The target is a TfoX/Sxy family protein from Pseudomonadota.

Target sequence: MAWRKSPQALVALFDATLPDDPRVERRKMFGYPAAFANGYLFAGLHQEDLILRLPAEGREEAVRKIGARPFEPMPARTMRDYVALADAHRLDVAKVRPWMARAFTYAQSLPPKPAKRAKAKPAKKPVRK

Starting minibinder sequence: MTEEEAREELRKIAELGLDEDERLMPFAALGSVLRDEMDAETAKRRLKRYWEIFRELRREARQ

The predicted pose of the binder on its target:
Amino acid sequence: MAWRKSPQALVALFDATLPDDPRVERRKMFGYPAAFANGYLFAGLHQEDLILRLPAEGREEAVRKIGARPFEPMPARTMRDYVALADAHRLDVAKVRPWMARAFTYAQSLPPKPAKRAKAKPAKKPVRK
Amino acid sequence: MTEEEAREELRKIAELGLDEDERLMPFAALGSVLRDEMDAETAKRRLKRYWEIFRELRREARQ
Repeated sequence: MAWRKSPQALVALFDATLPDDPRVERRKMFGYPAAFANGYLFAGLHQEDLILRLPAEGREEAVRKIGARPFEPMPARTMRDYVALADAHRLDVAKVRPWMARAFTYAQSLPPKPAKRAKAKPAKKPVRK
Repeated sequence: MTEEEAREELRKIAELGLDEDERLMPFAALGSVLRDEMDAETAKRRLKRYWEIFRELRREARQ
């Protein structure tokens, strides 16, 4: 079975729906567009799918409102916080943009990913208990 | 895509601090690229080797 690149229309939709915010870090991983915020992958493309990272309630809404499904990029391997929306380029940009914004907002709300550990100082006594 | 290009991409990805789920995304993408360029058995062997390389690159990036 041949693997497919994302359709050009889907790439255009992805670019048009990304939040216009300097905190969005757009990149490609092996040719597939991906967007990061706060160090987290919040959106990307894989084949015909638009992939979004959303909190649980948001994922449930996406299933109901826009026909998303759990994202399983490899057999038996589900990415827990993510949903996949097949053929998102068939929806209006205006329909998709709020979901991209929700994914961005969610990523911004997550704990900052740790920087490379810079200190090796011994732990001081616990602050309090 | 050359092996050197794949290794360089993996090096950059290893520096992103991806969690266990996030890492599935670039490897699904890499699998798609390999399956487009070679037969399924060869692609599977290469993907497995790239997972091993990536684990080493991640270990280095965390130091």

All structures and changes in binding described here are computed predictions, not measurements.

What does p.Leu30Trp + p.Ala61Gln do to the starting binder?

Result: The pair is expected to hurt badly, and no reliable pose emerges. Binder Leu30, in helix 2, normally rests against target Phe30, while Ala61 in helix 3 has no steady contact. Tryptophan may be too bulky, but its effect is not isolated. The starting sequence remains the working design.

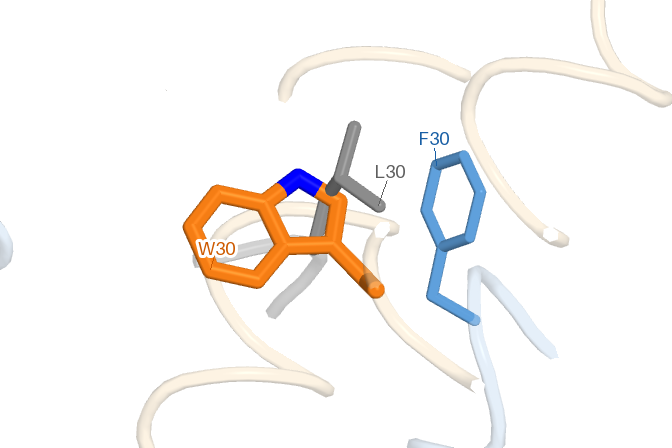
Binder p.Leu30Trp is overlaid on the earlier pose near target Phe30, with the old side chain gray, the new one orange and the target blue. Each close-up shows one of several predicted models, with close polar atoms joined by dashes; a bond that most other predictions lack is treated as absent in the text.

How does p.Asp21Glu, in helix 2, fare?

Result: This change is expected to help. Aspartate touches target Met79 and hydrogen-bonds to the Arg80 backbone. Glutamate keeps both, adds a bond to the Asp81 backbone, and packs against Arg80, Asp81 and Tyr82. Its extra reach apparently outweighs the nearby negative charge of Asp81. This becomes the working design.

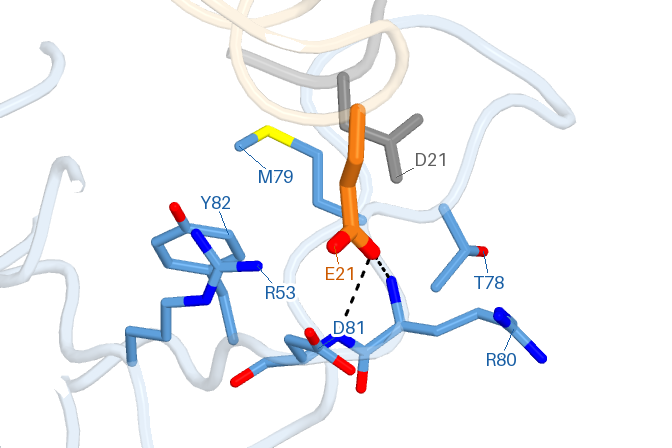
Binder p.Asp21Glu is shown with target Met79, Arg80, Asp81 and Tyr82.

What follows from p.Leu16Gln + p.Ala29Tyr?

Result: The variant is expected to hurt greatly and is dropped. In helix 1, Gln16 hydrogen-bonds to target Arg27 but gives up leucine's packing on Arg27, Met29 and Phe36. In helix 2, Tyr29 reaches beyond target Tyr32 to Met29, Phe30, His46 and the Leu45 backbone, while binder Met25 loses target Gly44 and Leu45. The new contacts may not repay the lost hydrophobic packing.

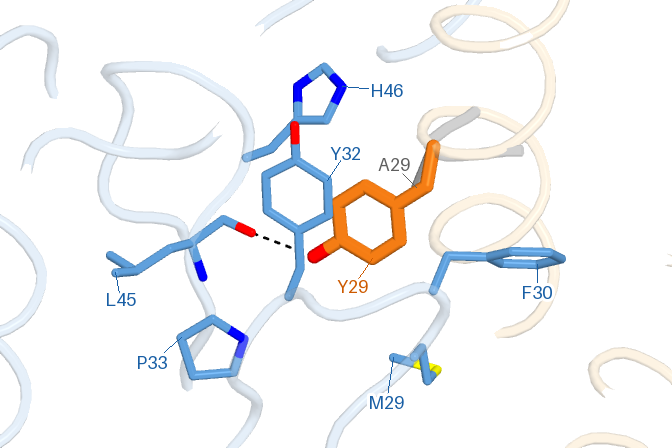
Binder p.Ala29Tyr is shown with target Met29, Phe30, Tyr32, Leu45 and His46.

What happens with p.Glu9Thr + p.Leu10Arg, in helix 1?

Result: Together they are expected to hurt severely, leaving no dependable pose, and neither is kept. Both original residues lie against target Phe30, and Glu9 also hydrogen-bonds to its backbone. Threonine may be too short for that bond, and arginine brings charge to a nonpolar contact; either could be responsible.

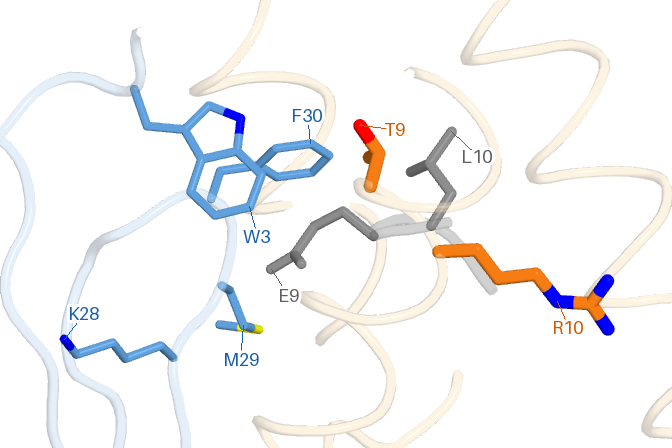
Binder p.Glu9Thr + p.Leu10Arg is overlaid on the earlier pose near target Trp3, Met29 and Phe30.

How does the binder respond to p.Met25Tyr + p.Ser32Ala, in helix 2?

Result: This variant is rejected, as it is expected to hurt considerably. Binder Met25 nestles among target Gly44, Leu45, Ile51, Phe71 and Met79. Tyrosine instead meets Met29, Phe30 and Tyr32 and bonds to the Leu45 backbone, and the binder shifts. A rigid ring may not fit where flexible methionine does, though Ala32 also forfeits serine's hydrogen bond to target Gln47.

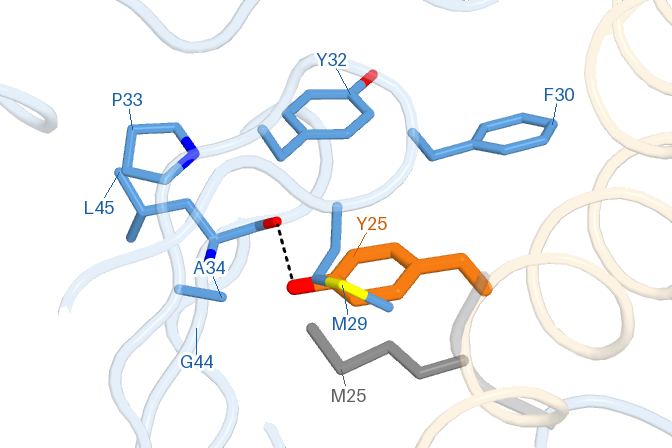
Binder p.Met25Tyr is shown with target Met29, Phe30, Tyr32, Gly44 and Leu45.

What is the effect of p.Glu15Ser, in helix 1?

Result: It is expected to hurt, so Glu15 stays. Its backbone hydrogen-bonds to target Lys116, whereas Ser15 makes no steady contact. Serine has the same backbone, so the cause is unclear; lost attraction to nearby target lysines is one possibility.

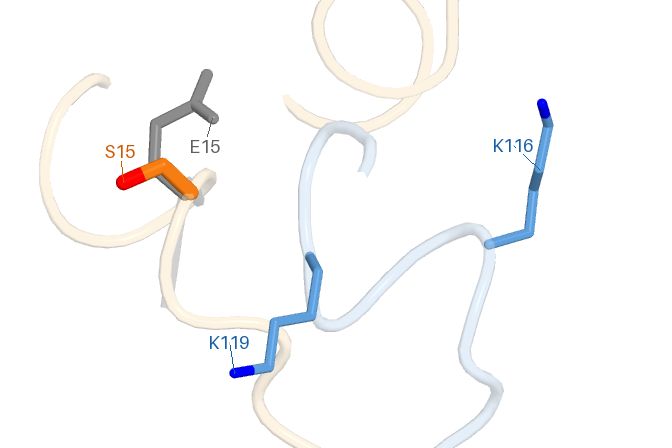
Binder p.Glu15Ser is shown with target Lys116 and Lys119.

What does p.Glu22Asp do in helix 2?

Result: The shorter acid is expected to hurt a great deal and is discarded. Glu22 forms salt bridges with target Arg53 and Lys113, packs against Leu41 and hydrogen-bonds to its backbone. Aspartate retains only Arg53, picking up Tyr82 as binder Glu21 loses it. The charge is unchanged, so length seems to be what matters.

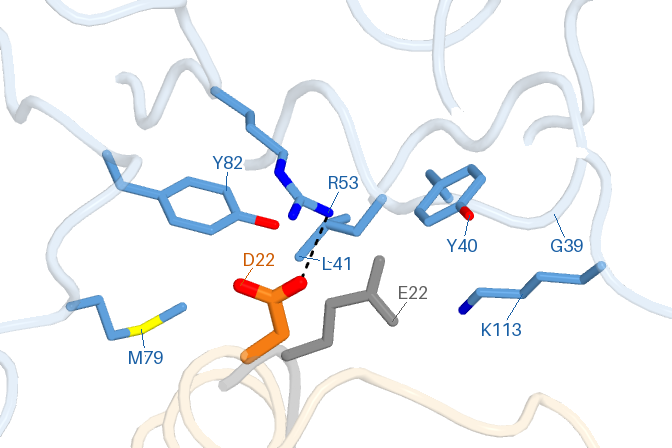
Binder p.Glu22Asp is shown with target Leu41, Arg53, Tyr82 and Lys113.

What comes of p.Glu21Asp + p.Met25Tyr?

Result: The combination is expected to hurt heavily, and its pose is uncertain. It undoes glutamate's reach to target Asp81 and Tyr82 and again replaces the methionine lying against target Ile51 and Phe71. Both probably contribute, and the working design stands.

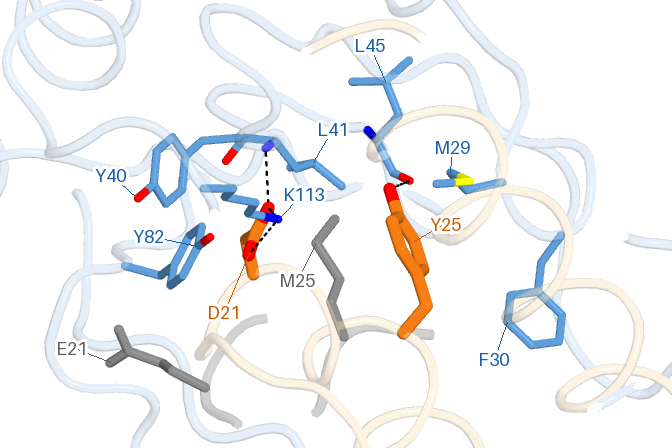
Binder p.Glu21Asp + p.Met25Tyr is shown with target Met29, Phe30, Leu45 and Tyr82.

How does p.Leu30Glu + p.Gln63Tyr compare?

Result: It is expected to hurt substantially and is set aside. Glu30 still touches target Phe30, but a carboxylate is a poor partner for an aromatic face. At the binder's C-terminus, Gln63 only grazes target Lys119, and tyrosine finds no lasting contact. Binder Asp19 also loses its salt bridge to target Arg53. Position 30 is the likelier cause, though unproven.

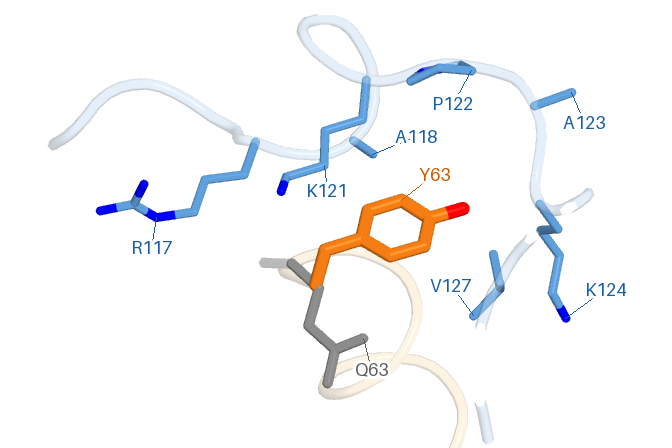
Binder p.Gln63Tyr is shown with target Arg117, Lys121, Pro122 and Lys124.

What about p.Glu5Ile + p.Leu30Asn?

Result: These changes are expected to hurt sharply, with no trustworthy pose, and are not retained. Glu5, in helix 1, ordinarily touches target Met1. Polar asparagine probably covers target Phe30 less well than leucine does, although every replacement of Leu30 so far has come with a second change.

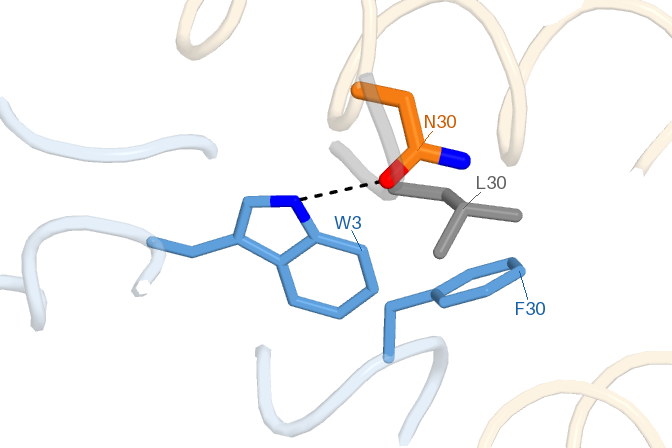
Binder p.Leu30Asn is shown with target Trp3 and Phe30.

Where does p.Leu16Phe + p.Ser32Asn lead?

Result: The pair is expected to help and enters the working design. Phe16 keeps leucine's partners, target Arg27, Met29 and Phe36, and its ring may cover them more fully. Asn32 exchanges serine's hydrogen bond with target Gln47 for packing against Arg4. The gain cannot be assigned to either alone.

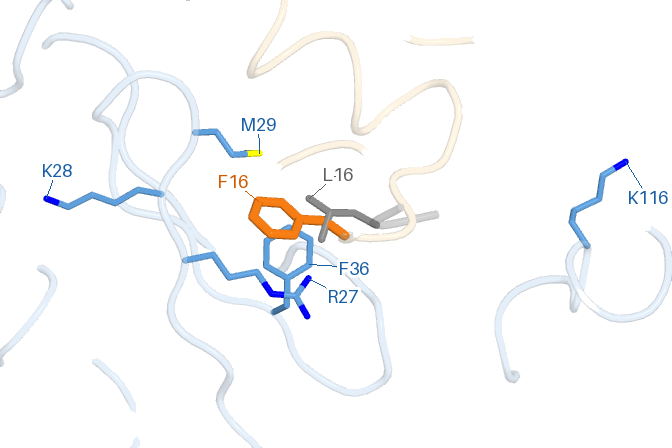
Binder p.Leu16Phe is shown with target Arg27, Met29 and Phe36.

What does p.Ala6Val + p.Glu9Asn do in helix 1?

Result: The variant is expected to hurt markedly and goes no further. Valine, like alanine, only brushes target Phe30. Asn9 still lies against Phe30 but lacks glutamate's hydrogen bond to its backbone, and binder Asp36 loses a salt bridge with target Arg4. As with threonine, a shorter side chain at position 9 may fail to reach, though Val6 could share the blame.

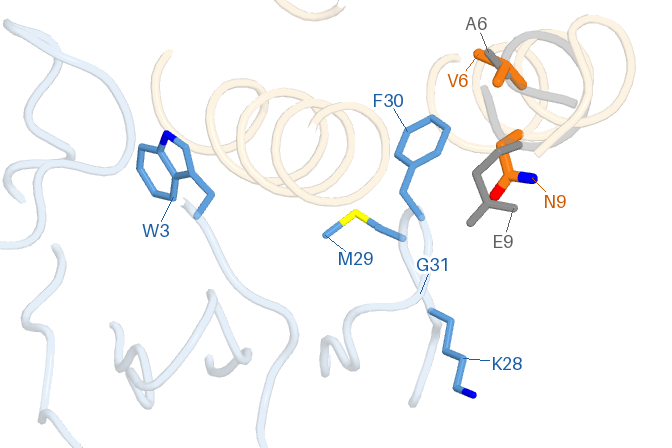
Binder p.Ala6Val + p.Glu9Asn is shown with target Trp3, Phe30 and Gly31.

How does p.Glu5Leu + p.Leu24Tyr fare?

Result: It is expected to make little difference, so the working design is unchanged. Leu5 gives up target Met1 and merely skims Trp3. In helix 2, Tyr24 meets the same target Met74, Arg77 and Met79 as leucine, suggesting room for a ring. Binder Glu21 gains packing on target Arg80 but loses Asp81 and Tyr82.

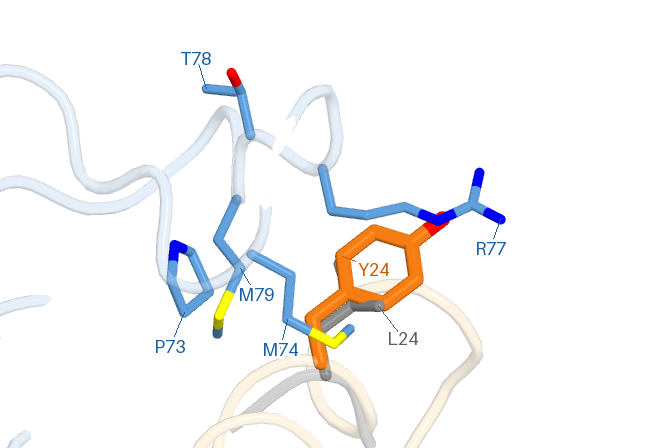
Binder p.Leu24Tyr is shown with target Met74, Arg77 and Met79.

What happens with p.Glu5Tyr alone?

Result: Tyrosine is expected to hurt strongly and is left out. It trades contact with target Met1 for a glancing touch on Phe30 and Gly31, while binder Asn32 and Asp36 both lose target Arg4. Since the Leu5 variant holds level despite also losing target Met1, the ring may be disturbing how the target's N-terminus sits.

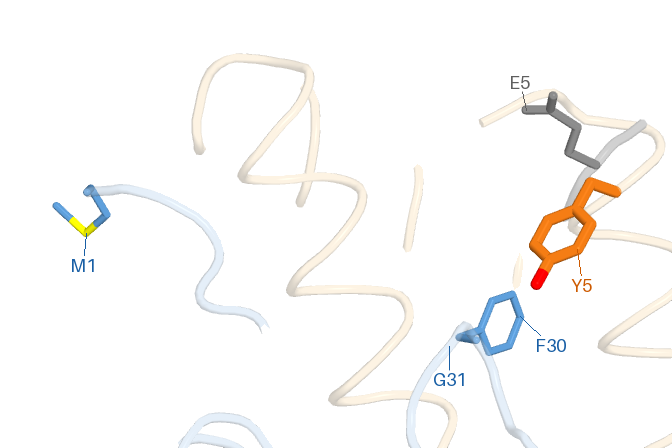
Binder p.Glu5Tyr is shown with target Met1, Phe30 and Gly31.

What is the outcome of p.Met25Leu + p.Ala29Gln?

Result: Predicted binding stays about level, and the pair is not adopted. Leu25 keeps target Phe71 and Met79 but swaps Gly44, Leu45 and Ile51 for Met29 and His46. Gln29 keeps target Tyr32, adds Phe30 and His46, and hydrogen-bonds to the Leu45 backbone. Gains at one position may offset losses at the other.

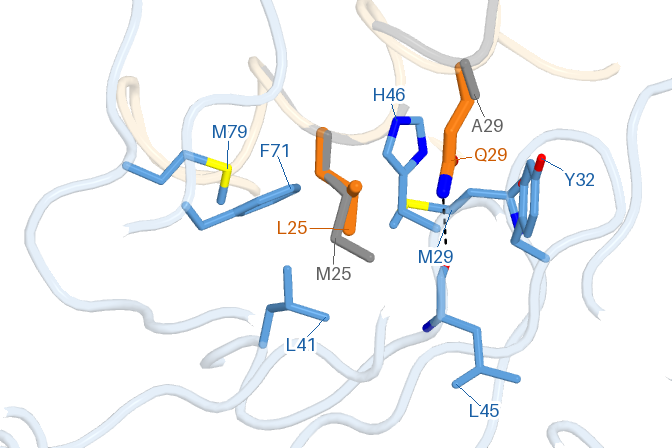
Binder p.Met25Leu + p.Ala29Gln is shown with target Tyr32, Leu45, His46, Phe71 and Met79.

What does p.Glu15Ser + p.Val33Ile do?

Result: This variant is expected to help and becomes the working design. Neither residue at position 15 has a steady contact in this setting. In helix 2, Ile33 keeps valine's contact with target Trp3 and extends to Phe30, while binder Lys12 gains a hydrogen bond to the target Lys28 backbone. Because Ser15 alone is unfavorable earlier, isoleucine is the more plausible contributor, but it is never tested by itself.

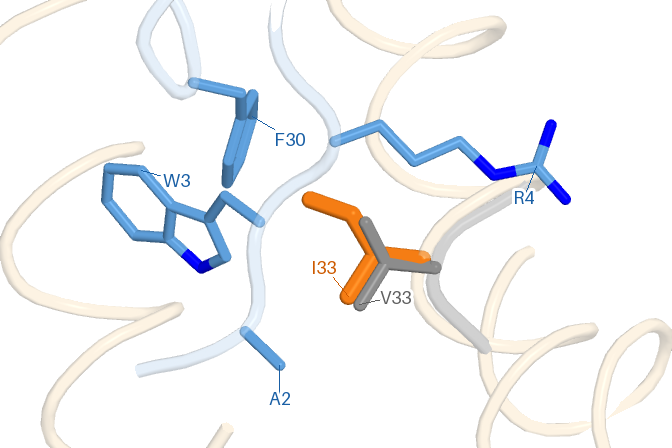
Binder p.Val33Ile is shown with target Trp3, Arg4 and Phe30.

The best design overall carries p.Glu15Ser + p.Leu16Phe + p.Asp21Glu + p.Ser32Asn + p.Val33Ile. Its interface is confidently modelled, and it is predicted to bind far better than the start.

Final sequence: MTEEEAREELRKIASFGLDEEERLMPFAALGNILRDEMDAETAKRRLKRYWEIFRELRREARQ

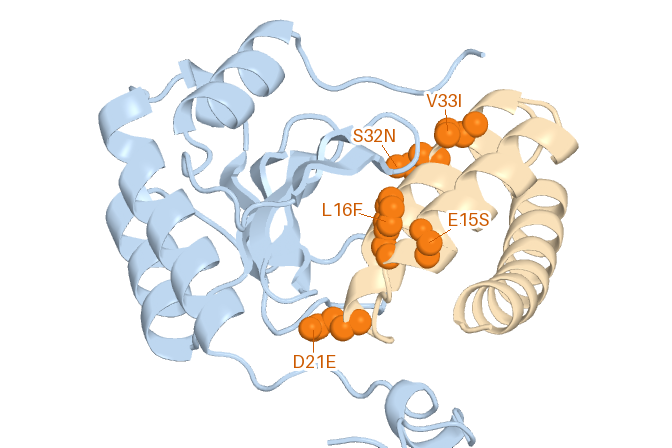
The whole final complex shows the target in pale blue and the binder in pale orange, with side chains that differ from the start as orange spheres.

For this target, the predictions favor nonpolar cover around its Phe30, supplied by binder Leu10, Ile13, Pro26, Leu30 and Ile33. They also favor a large hydrophobic residue at binder position 16, against target Arg27, Met29 and Phe36, and methionine at position 25, against target Ile51, Phe71 and Met79. Leucine at 25 and tyrosine at 24 appear tolerable in the pairs tested.

Among polar contacts, the predictions favor glutamate's length: binder Glu21 reaches the target's Arg80 and Asp81 backbone, Glu22 links Leu41, Arg53 and Lys113, and Glu9 bonds to the Phe30 backbone. Binder Asp19 and Asp36 add salt bridges to target Arg53 and Arg4, respectively.

The clearest changes to avoid in the binder are aspartate at 21 or 22 and tyrosine at 5. On the less certain evidence of paired changes, the predictions also weigh against shortening Glu9, placing tyrosine at 25 or 29, putting tryptophan at 30, and introducing polar or charged side chains at 10, 16 or 30.